# Fitting a minibinder to a phospholipase C/D domain protein

The surface this binder covers has two parts: a short stretch of helix and, beside it, the target's C-terminal tail, which runs as an extended segment before curling into a turn rich in hydrophobic side chains. The target is a phospholipase C/D domain-containing protein from Bacillales. Every structure and binding outcome here is a computational prediction, with no assay behind it.

Target sequence: MGSRFMHLLISDFVCKELSIKQRGEMLLGAIAPDAISEKNDTHFVGDQFKYGVNRRWEYGRFIMKYKERITEPFMLGYLTHLVADEVWAMKSYFSGFEERIKNDPTLYERYHQDFRLCDAKLNEKYASDGLYEALNSAVYIPSIEELDEKNVLEFKKHALDDFNYPIGHIEQELSIFSFEEILAYLERSAYRALDVCRPLFVTGNIKMNPYALFD

Starting binder, 64 residues: GFKIQFDSEENAKIWIRFIVKYLKKNGVKNITEEDLSTEAAKAFVLLKLDGKDLSTILEKIKKI

Co-folded model of the target and the binder:
């Protein structure tokens, strides 16, 4: 799935488009689903998760579980993460990659190296005024079943480190993906996340892909 | 309260297809895609997300 830094960019786009003032809360929410300790389904993935089949992100269950709070900035950030992960998984180019890694362990390291290189390139292209500072200042984490506050705050430190990269990574070529594919993913994810968040935020309308609910 | 919004008319047809498949898998065998209106499909999805069981959902959808 996408890197932490990619999730920050997607969430920040939605934050700006919706004129949400609590930018740091939005950003912290966007990385929170990955702040796991080997338990809890923070991603609301359906029980029918299978290799080579459409993975079902049931973020509609997240929305309904927290319906009284879902428009809080942190919760919208969380939602952008889930939506972006669905976009990643449904792309045919990326589909089935988890199964391929099980069959070729060298793909795991090359995959993660590509994300480190992408983060350097994306920092140079999109490192916006105050993004680091907004994330760094964020301390509010709502009490929800899926999260441990201490784990999220520790994970925030790792996400802040994604702004520090060897200068040589900016120009180094990716080995698994093309950078053009990553930019296309970011654009599609940013607009899909907005398309999910805006109706929910403004009118209480829930949009989802059709297979998200059914087993 | 929250409402379901389908992305398009085409998306709504895909939703109805998956709901009918689900209903058939769960014992509602005499149903077709033509039997389920878009508004009934939205109600189905919302109630399913809200954790209602199938018998409750079917009872409430009859009124739509």
């Amino acid at each position: 799935m996408g890197s932490r830094f990619m999730h920050l960019l997607i969430s920040d786009f939605v934050c700006k488009e919706l004129s949400i003032k609590q930018r740091g809360e939005m950003l912290l929410g966007a990385i929170a689903p990955d702040a796991i300790s080997e338990k809890n389904d923070t991603h609301f993935v359906g029980d029918q998760f299978k290799y080579g089949v459409n993975r079902r992100w049931e973020y509609g269950r997240f929305i309904m579980k927290y319906k009284e709070r879902i428009t809080e900035p942190f919760m919208l950030g969380y939602l952008t993460h889930l939506v972006a992960d669905e976009v990643w998984a449904m792309k045919s180019y990326f589909s089935g990659f988890e199964e391929r890694i099980k069959n070729d362990p060298t793909l795991y390291e090359r995959y993660h190296q590509d994300f480190r290189l992408c983060d350097a390139k994306l920092n140079e292209k999109y490192a916006s005024d105050g993004l680091y500072e907004a994330l760094n200042s964020a301390v509010y984490i709502p009490s929800i079943e899926e999260l441990d506050e201490k784990n999220v705050l520790e994970f925030k430190k790792h996400a802040l480190d994604d702004f520090n990269y060897p200068i040589g990574h900016i120009e180094q070529e990716l080995s698994i993906f093309s950078f053009e594919e990553i930019l296309a993913y970011l654009e599609r994810s940013a607009y899909r996340a907005l398309d999910v968040c805006r109706p929910l935020f403004v009118t209480g309308n829930i949009k989802m892909n059709p297979y998200a609910l059914f087993d | 309260g929250f409402k379901i919004q389908f992305d398009s008319e085409e998306n709504a047809k895909i939703w109805i297809r998956f709901i009918v498949k689900y209903l058939k898998k769960n014992g509602v065998k005499n149903i077709t895609e033509e039997d389920l209106s878009t508004e009934a499909a939205k109600a189905f999805v919302l109630l399913k997300l809200d954790g209602k069981d199938l018998s409750t959902i079917l009872e409430k959808i009859k009124k739509i």

The binder's N-terminal loop lies along the tail, where its K3 and Q5 pair with the target's backbone around G204 and I206. Binder helix 1 covers target P210, Y211 and F214, while helix 2 reaches from the tail across to target G60, R61 and M64. Each round makes a few mutations in the parent sequence, the best binder so far, and is judged against it.

## Helix 2 and the N-terminal loop

Round 1 tries K25V/L49V, and the likely effect is that predicted binding gets much weaker. Binder K25 only grazes target D215, but L49 nestles among target G60, R61, M64, M208 and L213. Valine is shorter and less comfortable in a helix, so it may fill that site poorly. The variant cannot be placed reliably, which leaves its contacts unknown.

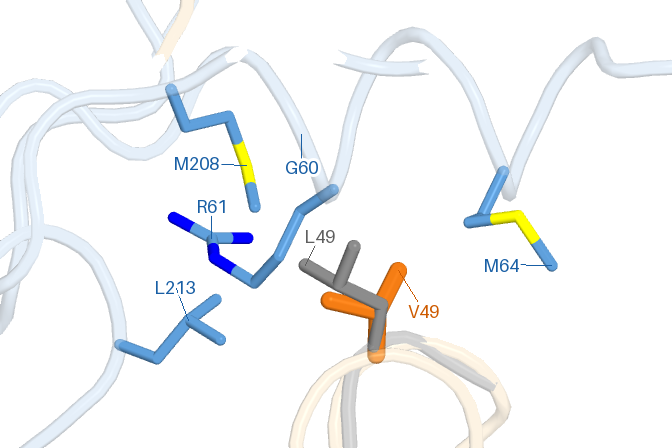
L49V, overlaid on the parent's pose, with the old side chain gray, the new one orange and target G60, R61, M64, M208 and L213 blue. Dashes in these pictures mark polar contacts in a single prediction; a bond that most other predictions lack is treated as absent in the text.

In round 2, F2I/Q5R/F44W is predicted to render the binder far less potent at binding the target. In the parent, F2 lies against a patch including target I63, L200 and I206, Q5 hydrogen-bonds to target N205, and F44 touches target F214. Arginine might be repelled by the target's nearby K207, but no dependable complex emerges to separate the three changes.

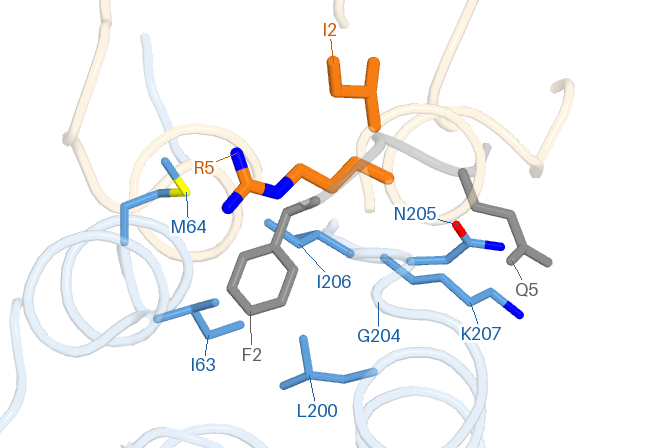
F2I and Q5R, overlaid on the parent's pose, near target I63, L200, N205, I206 and K207.

Think of round 3's Y22H/D50W as a downgrade to predicted binding. H22 does not keep the tyrosine's contact with target F214. W50 still rests on target M64 but, having no charge, gives up the salt bridge to target K67. A new contact between binder K48 and target W57 apparently does not compensate.

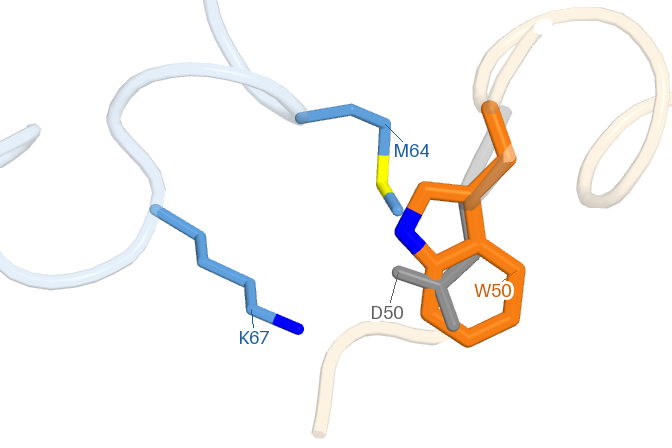
D50W beside target M64 and K67.

Round 4 brings F2Y/F44W, whose expected effect is much weaker binding. Tyrosine adds a hydroxyl at the largely hydrophobic site around binder position 2, and tryptophan enlarges a ring that sits against target F214. The variant has no trustworthy pose. F44W is now a suspect in two setbacks, though it is never tested alone.

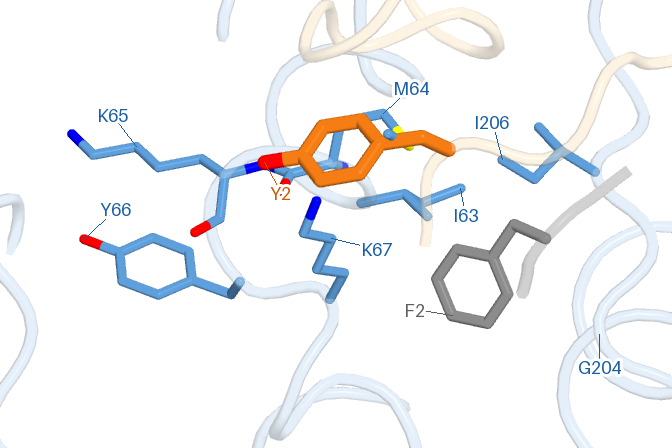
F2Y, overlaid on the parent's pose, near target I63, M64, K67, G204 and I206.

In round 5, F2L/F18V renders the binder more potent in predicted binding. L2 keeps target K67, G204 and I206 while letting go of I63, I70 and L200. V18 keeps target Y211 and F214 but loses P210. Elsewhere, binder I14 gains target Y211, binder W15 leaves target L213, and binder D7 loses its salt bridge to target R192. These mostly reduced contacts do not explain the gain. Both mutations enter the parent sequence.

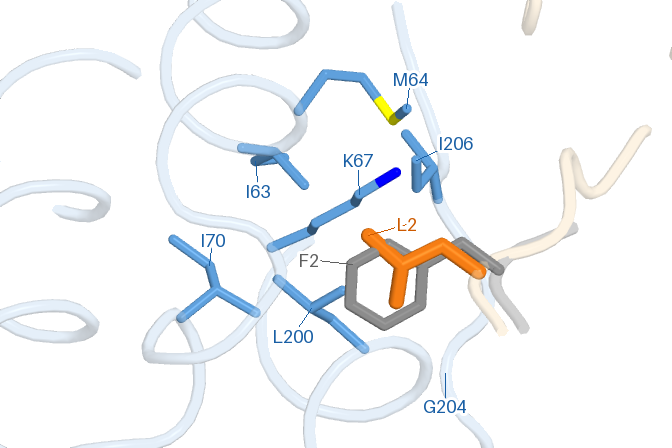
F2L among target I63, K67, I70, L200, G204 and I206.

## Along the target's tail and the helix beside it

Think of Y22F/L49E, in round 6, as a large downgrade to modelled binding. Phenylalanine preserves the ring that meets target F214, whereas glutamate puts a charge where leucine touches target G60, M64, M208 and L213. Burying a carboxylate is costly, making L49E the more plausible cause, although there is no reliable structure to check.

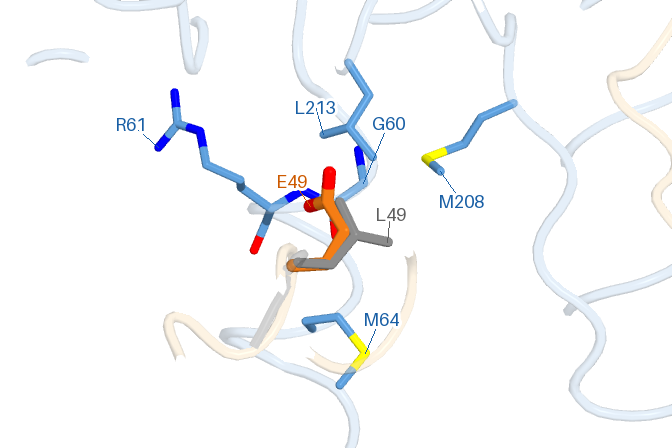
L49E, overlaid on the parent's pose, with target G60, R61, M64, M208 and L213.

The computed effect of Q5Y/W15L in round 7 is that binding gets far weaker. The parent's Q5 hydrogen-bonds to target N205, and its W15 spreads over target M208, N209, P210 and F214. Losing the amide or reshaping that broad contact could matter, but the variant's position is too uncertain to tell.

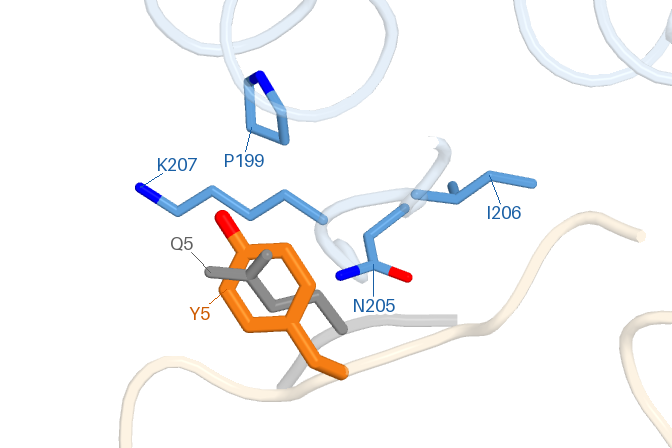
Q5Y with target P199, N205, I206 and K207.

Round 8's K25I/D50Q is expected to leave the binder far less potent. In the current parent, K25 forms a salt bridge with target D215; isoleucine cannot, and meets target Y51 instead. Q50 stays on target M64, but binder K48 loses target F214 and binder L49 loses target L213. Together, these changes suggest that the binder shifts away from the end of the tail.

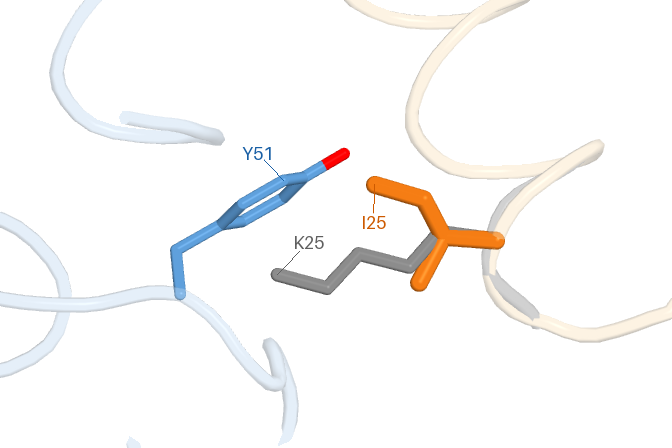
K25I beside target Y51, with the old binder overlaid on the new pose.

Think of V45L/L49M in round 9 as a steep downgrade to predicted binding. Binder position 45 trades light contact with the tail for a brush against target W57, and M49 keeps target G60, M64 and M208 but misses L213. Helix 1 also loosens: its W15 and I19 lose target F214, and its V18 loses target Y211. Even conservative swaps on one helix, it seems, can disturb the other.

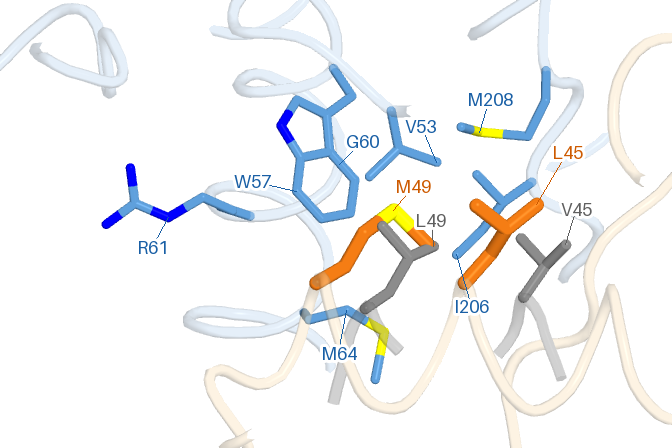
L49M and V45L near target W57, G60, R61, M64 and M208.

Round 10 tests I4Y/Q5M, and the predicted effect is much weaker binding. The parent's I4 lies against target I206, while its Q5 pairs with that residue's backbone. Tyrosine replaces a branched side chain well suited to extended chains, and methionine lacks the amide for bonding to target N205. Either might unsettle the pairing, but no convincing pose is available.

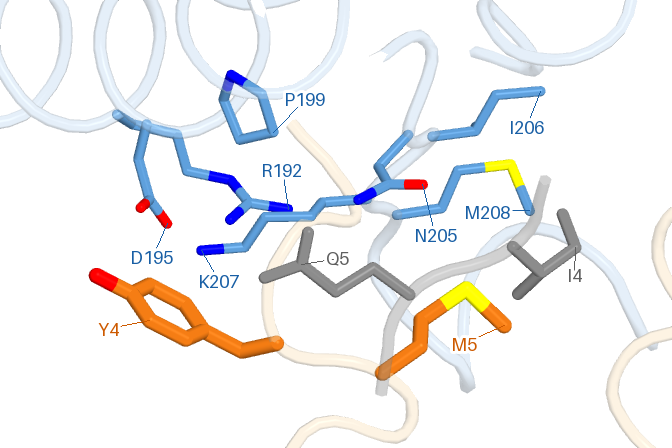
Q5M and I4Y, overlaid on the parent's pose, near target P199, N205, I206 and K207.

In round 11, V18E/Y22W/L49K renders the binder far less potent, as modelled. Charges replace two hydrophobic residues, one facing target Y211 and F214 and the other target M64 and M208, while the ring at binder position 22 grows. The complex is left poorly defined, perhaps because charged groups must shed water to occupy these sites.

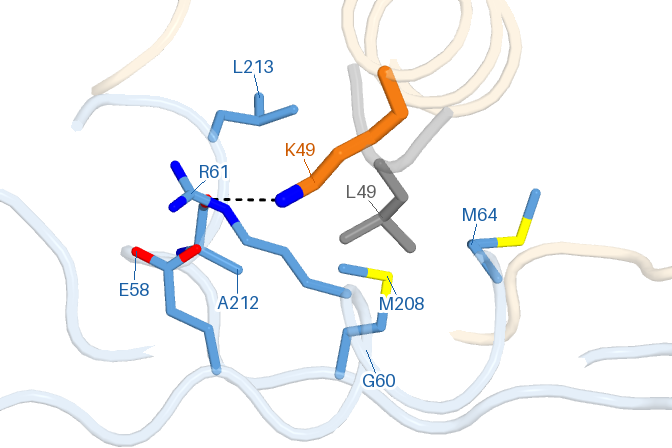
L49K with target E58, G60, R61, M64, M208 and L213.

Think of round 12's L2E/K3Y/Y22R as a major downgrade to computed binding. Binder L2, against target I206, and binder Y22, against target F214, both become charged. K3 bonds to the target through its backbone, which tyrosine could in principle also do. The new charges are therefore the likelier problem, though no clear binding arrangement emerges.

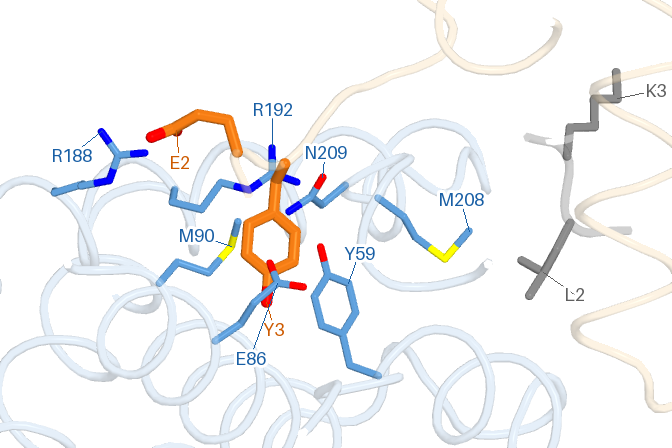
K3Y and L2E, overlaid on the parent's pose, with target residues including Y59, R192, M208 and N209.

## Around target F214 and R61

The expected effect of N11E/K48F in round 13 is that binding gets stronger. F48 keeps the lysine's contacts with target L213 and F214 and adds a backbone hydrogen bond to target R61. A ring plausibly suits those hydrophobic neighbours better than a charged chain. Binder position 11, previously without a stable contact, now grazes target M208, and binder W15 regains target L213. The mutations share the credit, and both join the parent sequence.

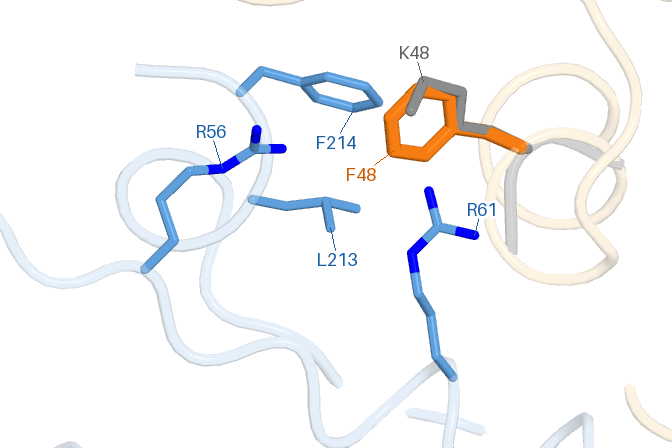
K48F with target R56, R61, L213 and F214.

Round 14's I19F/L46V is predicted to make the binder much less potent. F19 still touches target F214, but binder W15 and F44 no longer do, as though the larger side chain crowds them out. Binder V18 also loses target P210, and the shorter V46 scarcely reaches target M64.

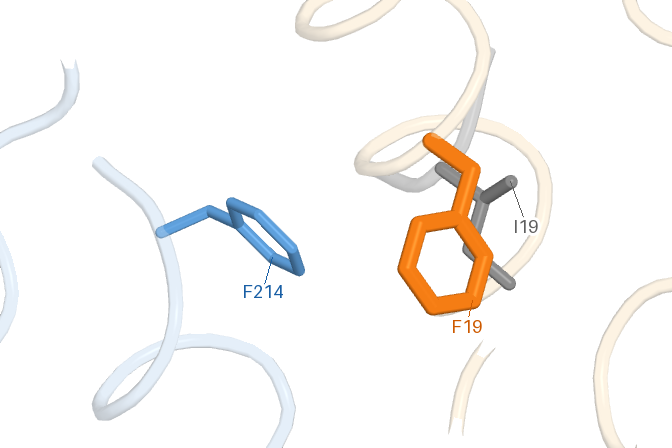
I19F beside target F214.

Think of Y22R/L49R, in round 15, as a large downgrade to expected binding. Arginines replace the ring against target F214 and the leucine against target G60, M208 and L213. The variant finds no credible pose, consistent with the earlier rounds that put charge at either position.

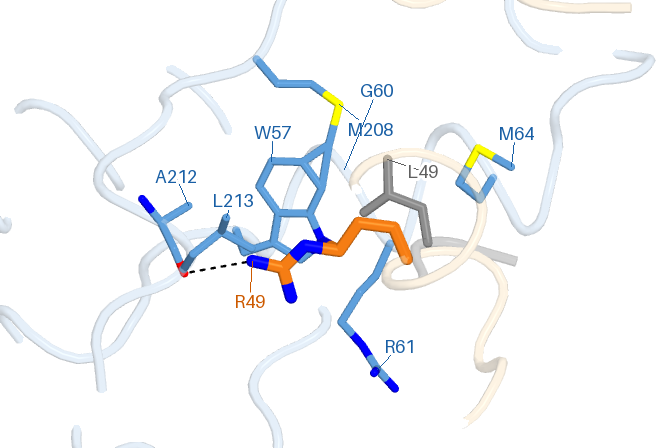
L49R near target W57, G60, R61, M64, M208 and L213.

Round 16 makes I4A/L49F, and the modelled effect is weaker binding. Alanine hardly reaches target I206, which the isoleucine covers. F49 keeps target G60 and M208 and exchanges L213 for R61. Target F214 gains binder K21 but loses binder W15, I19 and F44, so a thinner hydrophobic cover there may contribute.

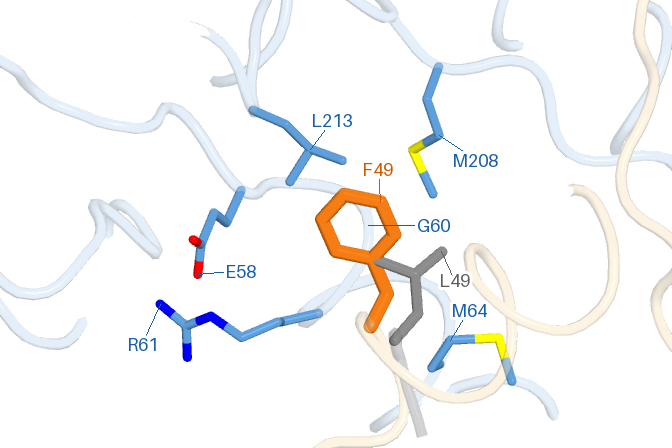
L49F among target E58, G60, R61, M64, M208 and L213.

## The tail from target K207 to D215

In round 17, D7W/I19V renders the binder far less potent in predicted binding. W7 removes a negative charge near target D195 and lies on D195, P199 and K207, but forfeits the salt bridge to K207. The smaller V19 only skims target F214, binder W15 loses that ring, and binder V18 loses target P210 and Y211. The added surface at the loop seems not to repay these losses.

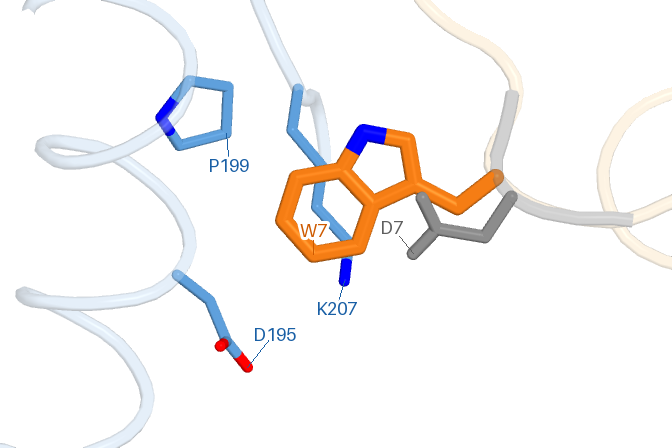
D7W with target D195, P199 and K207.

Think of round 18's W15Q/V18L/F48H as an upgrade to predicted binding. Of the tryptophan's broad footprint, Q15 keeps only target P210. L18 holds target P210 and Y211 and swaps F214 for D215. H48 stays on target F214, leaves L213, and hydrogen-bonds to target E58 in place of R61. Binder L2 regains target L200, and binder V45 takes over target L213 from L49.

Histidine may suit this boundary by offering both a ring and a polar group, but its contribution is not isolated. The result also shows that contact between binder position 15 and target F214, lost in several setbacks, is dispensable here. All three mutations are kept.

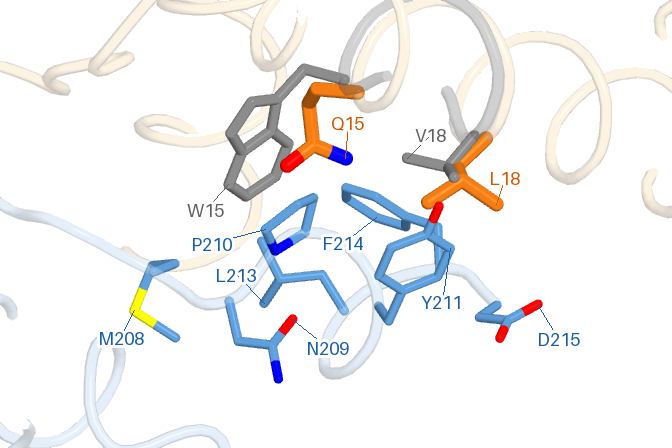
W15Q and V18L with target M208, N209, P210, Y211, L213, F214 and D215.

## The whole interface

The best design comes from round 18. It differs from the start by F2L/N11E/W15Q/F18L/K48H and is predicted to bind far better, with a confidently modelled interface.

Final sequence: GLKIQFDSEEEAKIQIRLIVKYLKKNGVKNITEEDLSTEAAKAFVLLHLDGKDLSTILEKIKKI

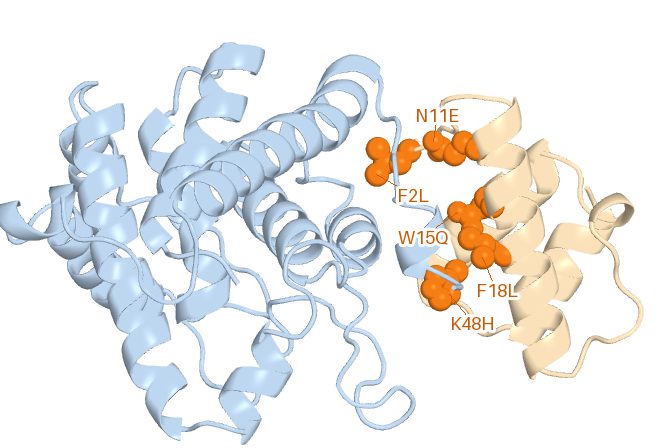
The final complex, with the target pale blue, the binder pale orange and the side chains that differ from the start as orange spheres.

Because mutations always come in groups, preferences at single positions are inferences. The predictions favor an N-terminal loop whose K3 and Q5 pair with the target's backbone, flanked by aliphatic L2 and I4 against target I206. The binder's Q5 amide bonds to target N205, and its acidic D7 meets target K207.

On the helices, they favor a hydrophobic cradle of binder I19, Y22 and F44 around target F214, with aliphatic I14 and L18 over target P210 and Y211. Binder V45 and L46 cover target L213 and M64, respectively. Binder position 48 does well with a ring, position 15 can be polar, and position 49 fares best as leucine against target G60 and M208: every variant replacing it, whether smaller, larger or charged, is predicted to bind less well.

What the predictions disfavor is charge at binder positions 2, 18, 22 and 49, replacement of I4 or Q5, and resizing the cradle around target F214. On this surface, a close fit appears to count for more than added bulk.